The target is dynein light chain roadblock, a small subunit of the dynein motor complex. The site bound in the models spans strands, loops and neighbouring helices, and mixes hydrophobic side chains with charged and polar ones.

Target sequence: GTFPAEVEETLKRLQSQKGVQGIIVVNTEGIPIKSTMDNPTTTQYANLMHNFILKARSTVREIDPQNDLTFLRIRSKKNEIMVAPDKDYFLIVIQNPTE

The starting binder is an antibody Fv: VH: QVQLVQSGAEVKKPGASVKVSCKAFGYTFTSGYIHWVRQAPGQGLEWVGWIVIKLGIIRYAQKFQGRVTMTRDTSISTAYMELSRLRSDDTAVYYCARDIEKDTADYMDYWGQGTMVTVSS VL: DIQMTQSPSSVSASVGDRVTIACQASQSIGNYLNWYQQRPGKAPQLLIYKASTLHSGVPSRFSGSGSGTDFTLTINSLQPEDFATYYCQQISSKSYTFGGGTKLEIK

Structure prediction before any mutation:
């Protein structure tokens, strides 16, 4: 599989940076397999985001069947959640809000 | 069939660094995770951290933050742990261990043979 | 960090005995608990994960139980190869911690 270039660049910056609250690796079935966060928090994010990603994907394809979701960013008051699908994984990154 | 083979014993002086290698056989290295665990002589097990091989994502125990670096070279199926500014209480056997990708239960199913690191003046 | 307390620290037993080893977490860890066996001079080996699931190839005389804060490893009909040190490990928090170990010795 391939990652969007933006995600790969973000992961390089984030591995040692203080702005990252968590990184969760989720398999294609939505099961979290590795996380920098505790397991209860990991499970909560993985379950909720998996359902949201599936809906986002179907929405993109219903608008244009020749298109596909490559990256999703959700910004809230306390954080930003970035999701990048890959052939083998979904990556979920929880980070501080950016300007 | 799955096997993890670690580098040989090391003797170091305080203040030096050590880099232990862990070569993987018998499975797809990039599909897995590697933990590092240490055991001081006559003592119990202490988790040092893990690395996601494909992506290089790391997690270190807080005690080692700032002194440990975990890396890998996927071209030779080898994981590395480097510990800097060594102290006498870093004397231990250092193990690498594989984690299975398919489960949120982070368990170490295959372990290397261990690498003795001795720190003495 | 979540502290893991094992008891007893050592136990003497005979072949054929039933042995119970306890592990207590300082706060609830659900079922995020593993058990490992370490024979003298060897690397640890996985016995049980998720508190009660036997790893492939582990004899059925081993069993694990518990959830929350209190966990038990039971060995039924102890065999000579079971004389080893046993460690529990919590994996609920961001920093994994092991219990102090229980050394099982021949009587």
């Amino acid at each position: 599989g391939t990652f969007p270039a933006e995600v790969e660049e973000t992961l390089k910056r984030l591995q040692s940076q203080k702005g990252v609250q968590g990184i969760i690796v989720v398999n294609t079935e939505g099961i979290p397999i590795k996380s920098t966060m505790d397991n209860p928090t990991t499970t909560q994010y993985a379950n909720l985001m998996h359902n949201f990603i599936l809906k986002a994907r179907s929405t993109v394809r219903e608008i244009d069947p020749q298109n596909d979701l490559t990256f999703l960013r959700i910004r809230s008051k306390k954080n930003e959640i970035m999701v990048a699908p890959d052939k083998d994984y979904f990556l979920i990154v929880i980070q501080n809000p950016t300007e | 069939q799955v096997q993890l083979v670690q580098s040989g014993a090391e003797v170091k002086k305080p203040g030096a660094s050590v880099k232990v290698s862990c070569k993987a056989f018998g499975y797809t290295f990039t599909s897995g995770y590697i933990h590092w665990v240490r055991q001081a002589p006559g003592q119990g097990l202490e988790w040092v951290g893990w690395i996601v091989i494909k992506l290089g994502i790391i997690r270190y125990a807080q005690k080692f933050q700032g002194r440990v670096t975990m890396t890998r070279d996927t071209s030779i199926s080898t994981a590395y742990m480097e510990l800097s500014r060594l102290r006498s209480d870093d004397t231990a056997v250092y193990y690498c261990a594989r984690d299975i990708e398919k489960d949120t239960a982070d368990y170490m199913d295959y372990w290397g043979q261990g690498t003795m690191v001795t720190v003495s003046s | 960090d979540i502290q893991m307390t094992q008891s007893p620290s050592s136990v003497s037993a005979s072949v054929g005995d039933r042995v119970t080893i306890a592990c207590q977490a300082s706060q609830s860890i659900g079922n995020y608990l593993n058990w490992y066996q370490q024979r003298p001079g060897k690397a640890p080996q996985l016995l049980i994960y998720k508190a009660s699931t036997l790893h492939s190839g582990v004899p059925s005389r081993f069993s694990g139980s518990g959830s929350g804060t209190d966990f038990t490893l039971t060995i039924n009909s102890l065999q000579p190869e079971d004389f080893a040190t046993y460690y529990c490990q919590q994996i609920s928090s961001k920093s994994y911690t092991f219990g102090g170990g229980t050394k099982l010795e021949i009587k």

All structures and binding outcomes here come from computation, and none is measured. Residues are numbered sequentially along each chain, without an antibody numbering scheme. Each step edits the best design so far, and its edits carry forward only if it scores above that design.

Problem 1. Heavy-chain G56R, E101Y and D103L come together. Gly56 in CDR-H2 has no lasting contact; in CDR-H3, Glu101 grazes target Ile33, and Asp103 grazes target Pro32 and Ile33. How does the variant compare with the start?

Solution. It scores below the start. No reliable pose emerges, so contacts cannot explain the drop or single out an edit.

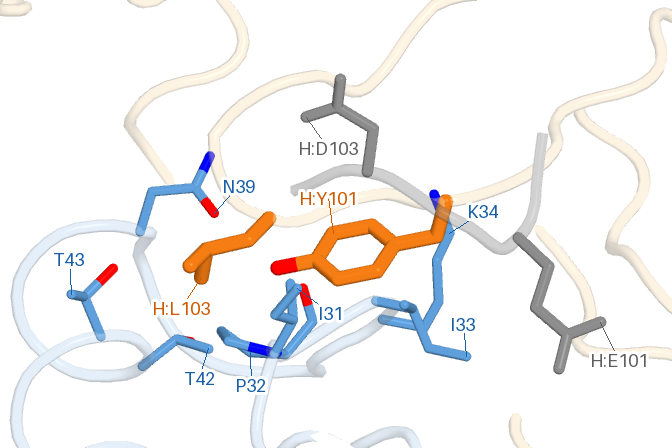
Heavy-chain E101Y and D103L are overlaid on the earlier pose near target Pro32 and Ile33, with old side chains gray, new ones orange and target residues blue. These views use one predicted model apiece and draw its polar contacts as dashes; the text goes by what most predictions agree on, which may be fewer bonds.

Problem 2. Light-chain Lys94 in CDR-L3 rests against target Met37. What does K94T do?

Solution. The variant scores below the start, and its placement is uncertain. Short, branched threonine may fail to reach Met37 as lysine's long hydrocarbon stem does.

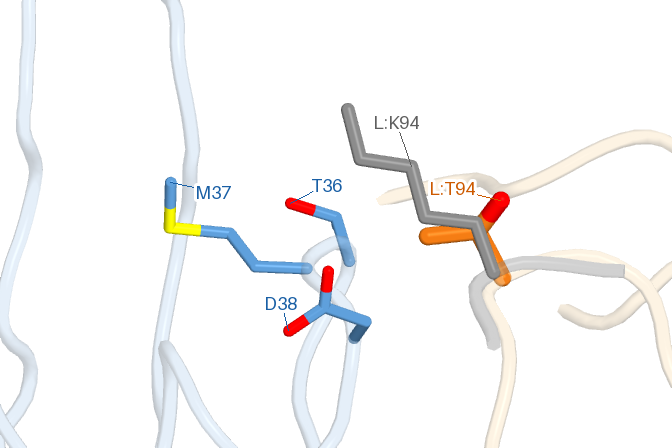
Light-chain K94T is shown with target Thr36, Met37 and Asp38.

Problem 3. This step combines heavy-chain Y33S, V52L and T104L. Tyr33 lies against target Ile33 and Lys34, Val52 against target Lys34, and Thr104 against target Pro32. What follows?

Solution. Scoring far above the start, this becomes the best design so far. Leu104 forms a backbone-to-backbone hydrogen bond with target Pro32 and nestles among Pro32, Ile33, Lys34, Asn39 and Thr42. Leu52 still meets Lys34, which Ser33 only brushes. Heavy-chain Trp50, Lys54 and Ile57 lose contact with target Thr36, Asp86 and Ile23, respectively. Leu104 plausibly fills space that threonine leaves open, though no edit is tested alone.

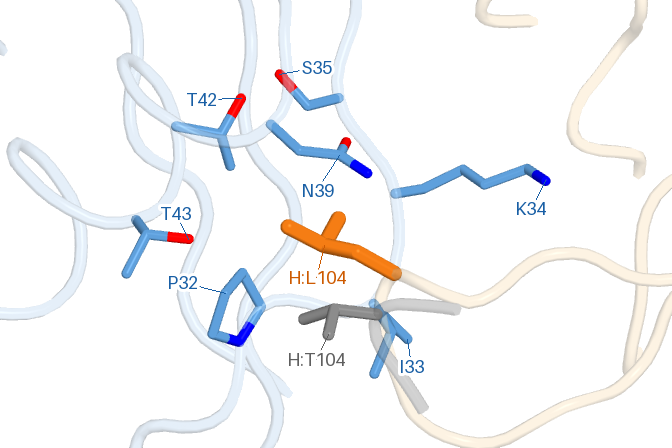
Heavy-chain T104L is shown among target Pro32, Lys34, Asn39 and Thr42.

Problem 4. Heavy-chain Asp103 skims target Ile31, Pro32 and Ile33, heavy-chain Asp106 salt-bridges target Lys34, and light-chain Ser93 grazes target Asp38. How do heavy-chain D103E and D106N fare with light-chain S93G?

Solution. They score about level with the best design so far. Glu103 leans on Ile31, Asn106 hydrogen-bonds to Lys34, and Gly93 still grazes Asp38, while light-chain Lys94 leaves target Met37. A neutral polar partner for Lys34 seems tolerable here, perhaps because heavy-chain Asp99 still supplies a negative charge.

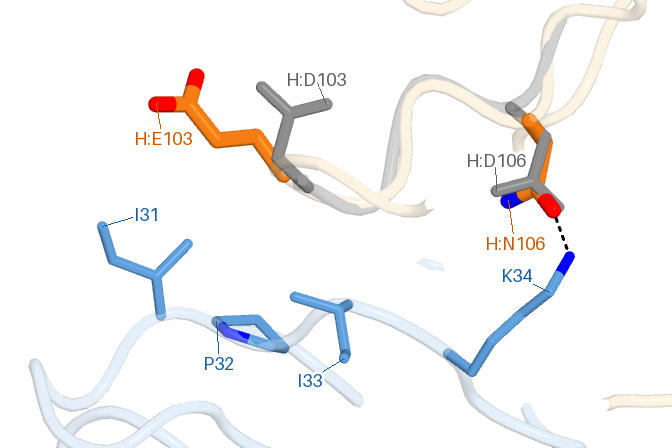
Heavy-chain D103E and D106N appear beside target Ile31 through Lys34.

Problem 5. Heavy-chain Leu104 bonds to the backbone of target Pro32 and contacts Pro32 through Lys34, Asn39 and Thr42. What happens with L104F?

Solution. Phenylalanine scores below leucine. It keeps those neighbours and adds target Ser35, but loses the hydrogen bond. The larger, rigid ring probably displaces the loop's backbone, so touching more residues need not mean fitting better.

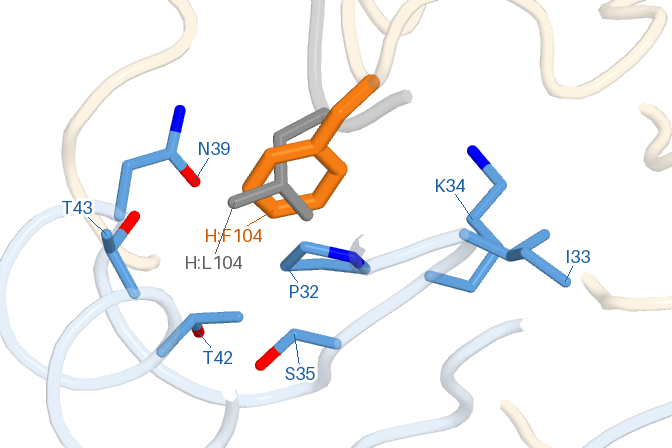
Heavy-chain L104F is drawn with target Pro32, Ser35 and Asn39.

Problem 6. The backbone of light-chain Ile91 hydrogen-bonds to target Asn39. Where does I91L land?

Solution. It roughly ties with the best design so far. The bond persists, as is reasonable when the main chain makes it and the side chains are similar.

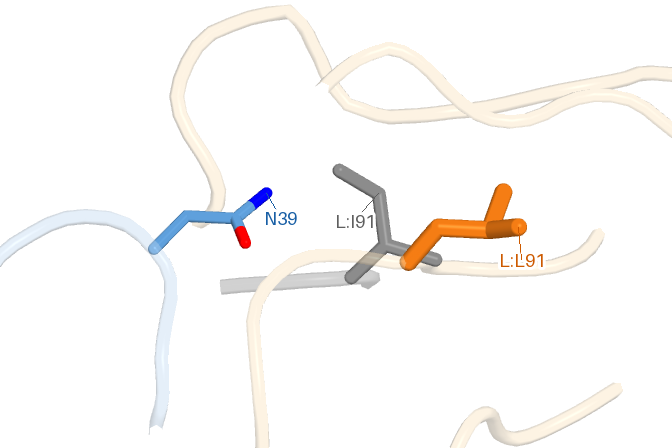
Light-chain I91L appears next to target Asn39.

Problem 7. Heavy-chain Asp103 lightly touches target Ile31, Pro32 and Ile33. What does D103L do alone?

Solution. It scores below the best design so far. Leu103 settles against Ile31, but neighbouring heavy-chain Leu104 loses its backbone bond to Pro32. Glutamate in step 4 reaches Ile31 without that loss, which points to the missing bond as the likely cost.

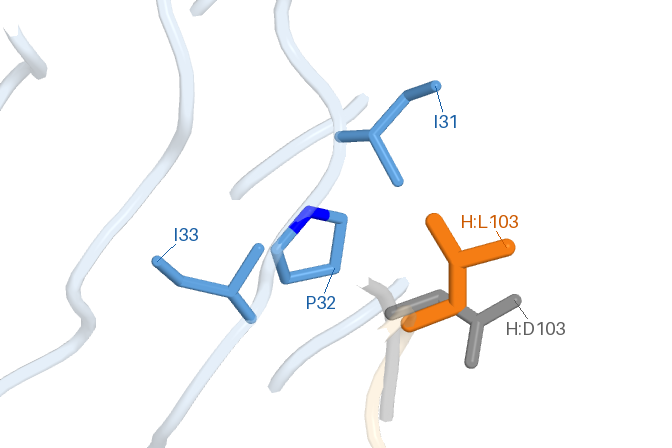
Heavy-chain D103L is shown with target Ile31, Pro32 and Ile33.

Problem 8. Heavy-chain L55R and R59L accompany light-chain S92G. Leu55 contacts target Tyr89; Arg59 lies on target Thr36 and hydrogen-bonds to the backbone of Ser35 and Met37; Ser92 shares a backbone bond with target Asn39. What is the net effect?

Solution. The score hardly moves. Arg55 salt-bridges target Glu8 and Asp86, touches Phe3 and bonds to the Gly1 backbone. Heavy-chain Ser33, Ile57 and Ile58 gain contacts with target Lys34, Ile23 and Gln15, respectively. However, Leu59 retains only Thr36, and light-chain Gly92 and Ile91 both lose their bonds to Asn39. Gains and losses may cancel.

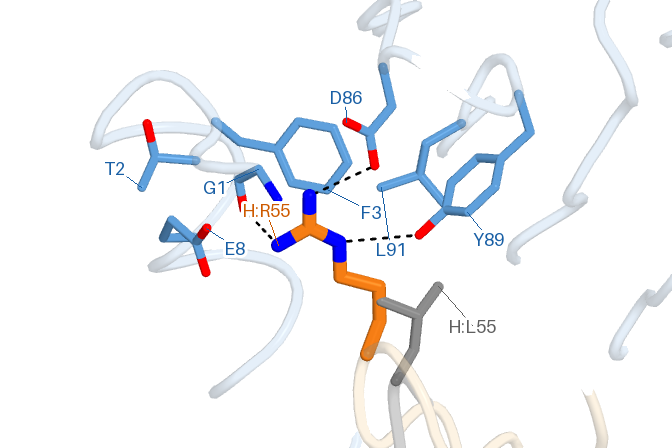
Heavy-chain L55R is drawn with target Phe3, Glu8, Asp86 and Tyr89.

Problem 9. Heavy-chain Ile58 in CDR-H2 just reaches target Thr36. How does I58T compare?

Solution. The two score about the same. Threonine makes equally faint contact, suggesting that this side chain contributes little.

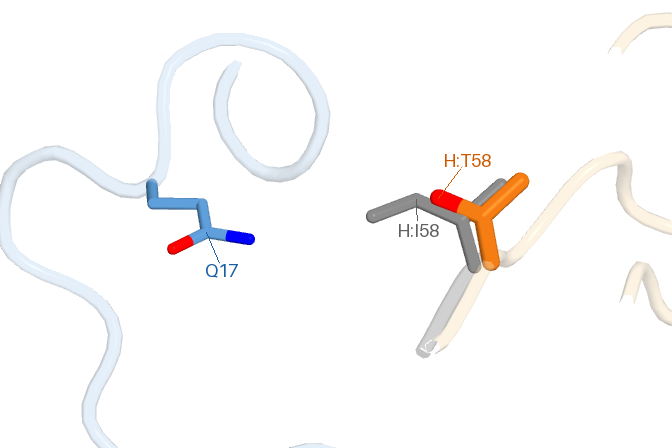
Heavy-chain I58T is shown with target Gln17.

Problem 10. Heavy-chain Leu52 presses on target Lys34, heavy-chain Asp99 salt-bridges it, and the light-chain Ile91 backbone bonds to target Asn39. What comes of heavy-chain L52K and D99E plus light-chain I91V?

Solution. The result scores far below the best design so far, with no dependable pose. Lys52 could repel Lys34, and the longer Glu99 could misplace its charge, but the three effects cannot be separated.

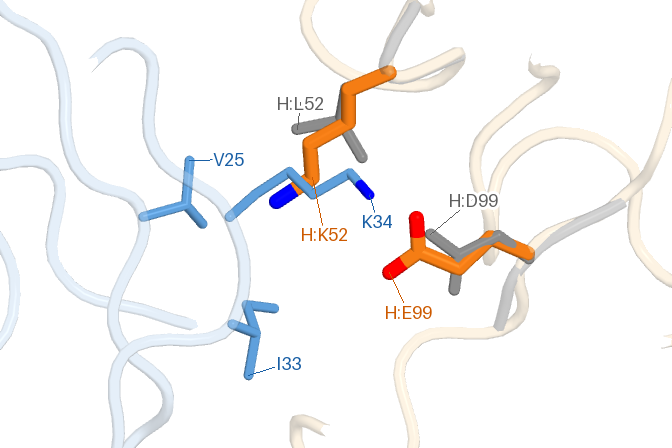
Heavy-chain L52K and D99E are overlaid on the earlier pose near target Val25, Ile33 and Lys34.

Problem 11. Heavy-chain Glu101 brushes target Ile33 and Lys34. What does E101G change?

Solution. Glycine scores about even with glutamate. It makes no persistent contact, so those glancing touches appear dispensable.

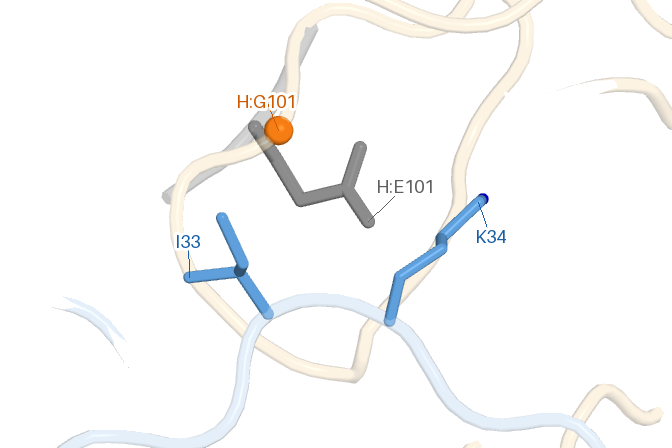
Heavy-chain E101G appears beside target Ile33 and Lys34.

Problem 12. Light-chain Ser92 is hydrogen-bonded to target Asn39, backbone to backbone. How does S92F fare?

Solution. This edit scores below the best design so far. Phe92 rests on target Pro40 and gives up the Asn39 bond. Heavy-chain Ile57 gains target Ile23, while heavy-chain Arg59 loses its bond to target Met37. The ring may shift the binder off these hydrogen bonds; step 8 loses them too, but has new salt bridges that might compensate.

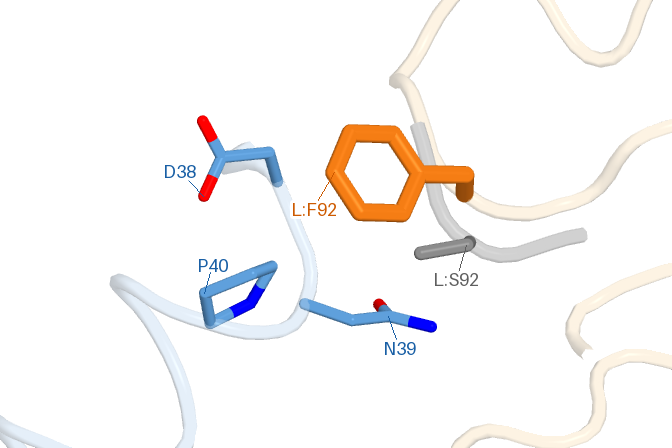
Light-chain S92F is drawn with target Asp38, Asn39 and Pro40.

Problem 13. Heavy-chain Ile57 in CDR-H2 sits against target Leu14. What is the effect of I57L?

Solution. It scores above the best design so far and takes its place. Leu57 now meets target Gln15, Ile23 and Thr36. Elsewhere on the heavy chain, Leu55 reaches target Leu11, the Ile58 backbone bonds to target Gln15, and framework Arg72 salt-bridges target Glu8. Moving the side chain's branch one carbon outward probably lets the loop settle against the target's helix.

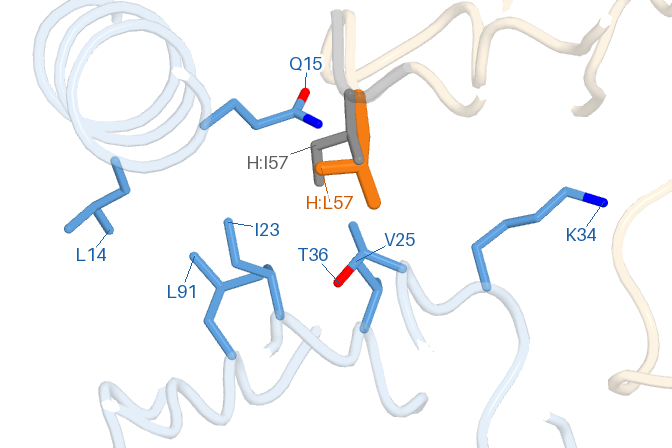
Heavy-chain I57L is shown among target Leu14, Gln15, Ile23 and Thr36.

Problem 14. Heavy-chain W50D joins light-chain Y32H and S92T. Trp50 covers target Lys34 and Ser35, Tyr32 lies against target Asn39, and Ser92 bonds to that asparagine's backbone. Where does this variant land?

Solution. It scores far below the best design so far and cannot be placed with confidence. Trading tryptophan's broad ring for a small acid may strip away packing, though either light-chain edit could also disturb the contacts with Asn39.

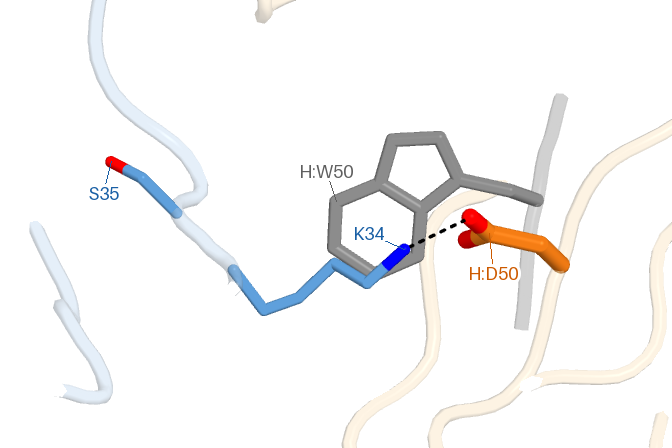
Heavy-chain W50D appears with target Lys34 and Ser35.

Problem 15. Heavy-chain Ile58 now leans on target Gln15 and bonds to it through its own backbone. What does I58T do in this setting?

Solution. It scores about level with the best design so far. Thr58 loses the packing but keeps the bond, again suggesting that the side chain matters little.

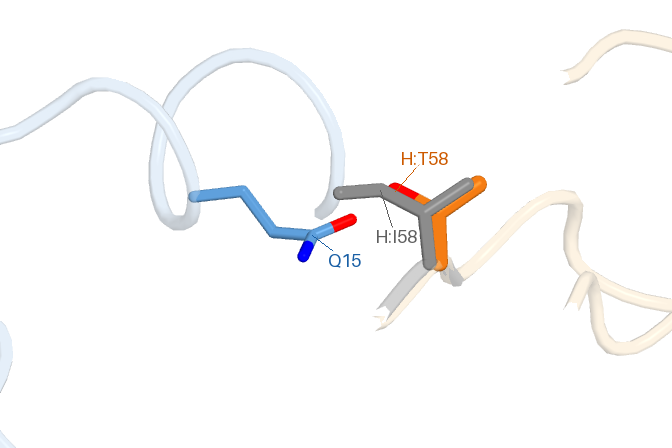
Heavy-chain I58T is drawn beside target Gln15.

The best design overall comes from step 13. It carries heavy-chain Y33S, V52L, I57L and T104L, scores far above the start, and has a confidently predicted interface.

Final sequence: VH: QVQLVQSGAEVKKPGASVKVSCKAFGYTFTSGSIHWVRQAPGQGLEWVGWILIKLGLIRYAQKFQGRVTMTRDTSISTAYMELSRLRSDDTAVYYCARDIEKDLADYMDYWGQGTMVTVSS VL: DIQMTQSPSSVSASVGDRVTIACQASQSIGNYLNWYQQRPGKAPQLLIYKASTLHSGVPSRFSGSGSGTDFTLTINSLQPEDFATYYCQQISSKSYTFGGGTKLEIK

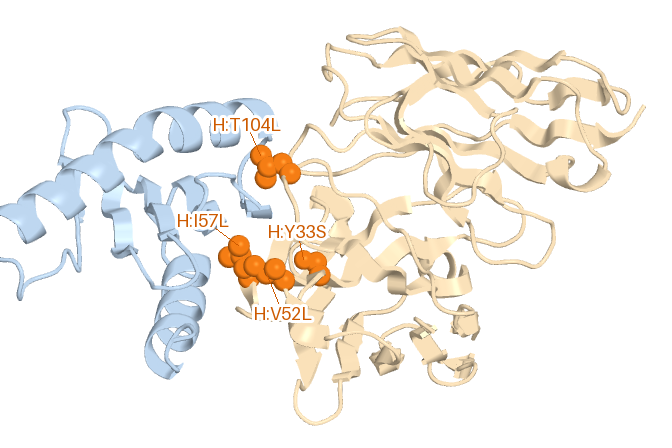
The final complex shows the target in pale blue and the binder in pale orange, with side chains that differ from the start as orange spheres.

Against this target, the predictions favor leucine at heavy-chain 104, between target Pro32 and Asn39, and at heavy-chain 57, beside target Gln15 and Ile23. They favor surrounding target Lys34 with hydrophobic heavy-chain Trp50 and Leu52 and acidic Asp99, plus aspartate or possibly asparagine at 106. Heavy-chain Arg59 hydrogen-bonds to the target's backbone, the backbones of light-chain 91 and 92 hold target Asn39, and the long light-chain Lys94 reaches target Met37. Heavy-chain 58 and 101 tolerate the smaller residues tried.

The predictions disfavor phenylalanine at heavy-chain 104 or light-chain 92 and leucine at heavy-chain 103, each of which adds packing while losing a backbone hydrogen bond. They also disfavor threonine at light-chain 94 and, less certainly because those edits come in groups, lysine at heavy-chain 52 or aspartate at heavy-chain 50.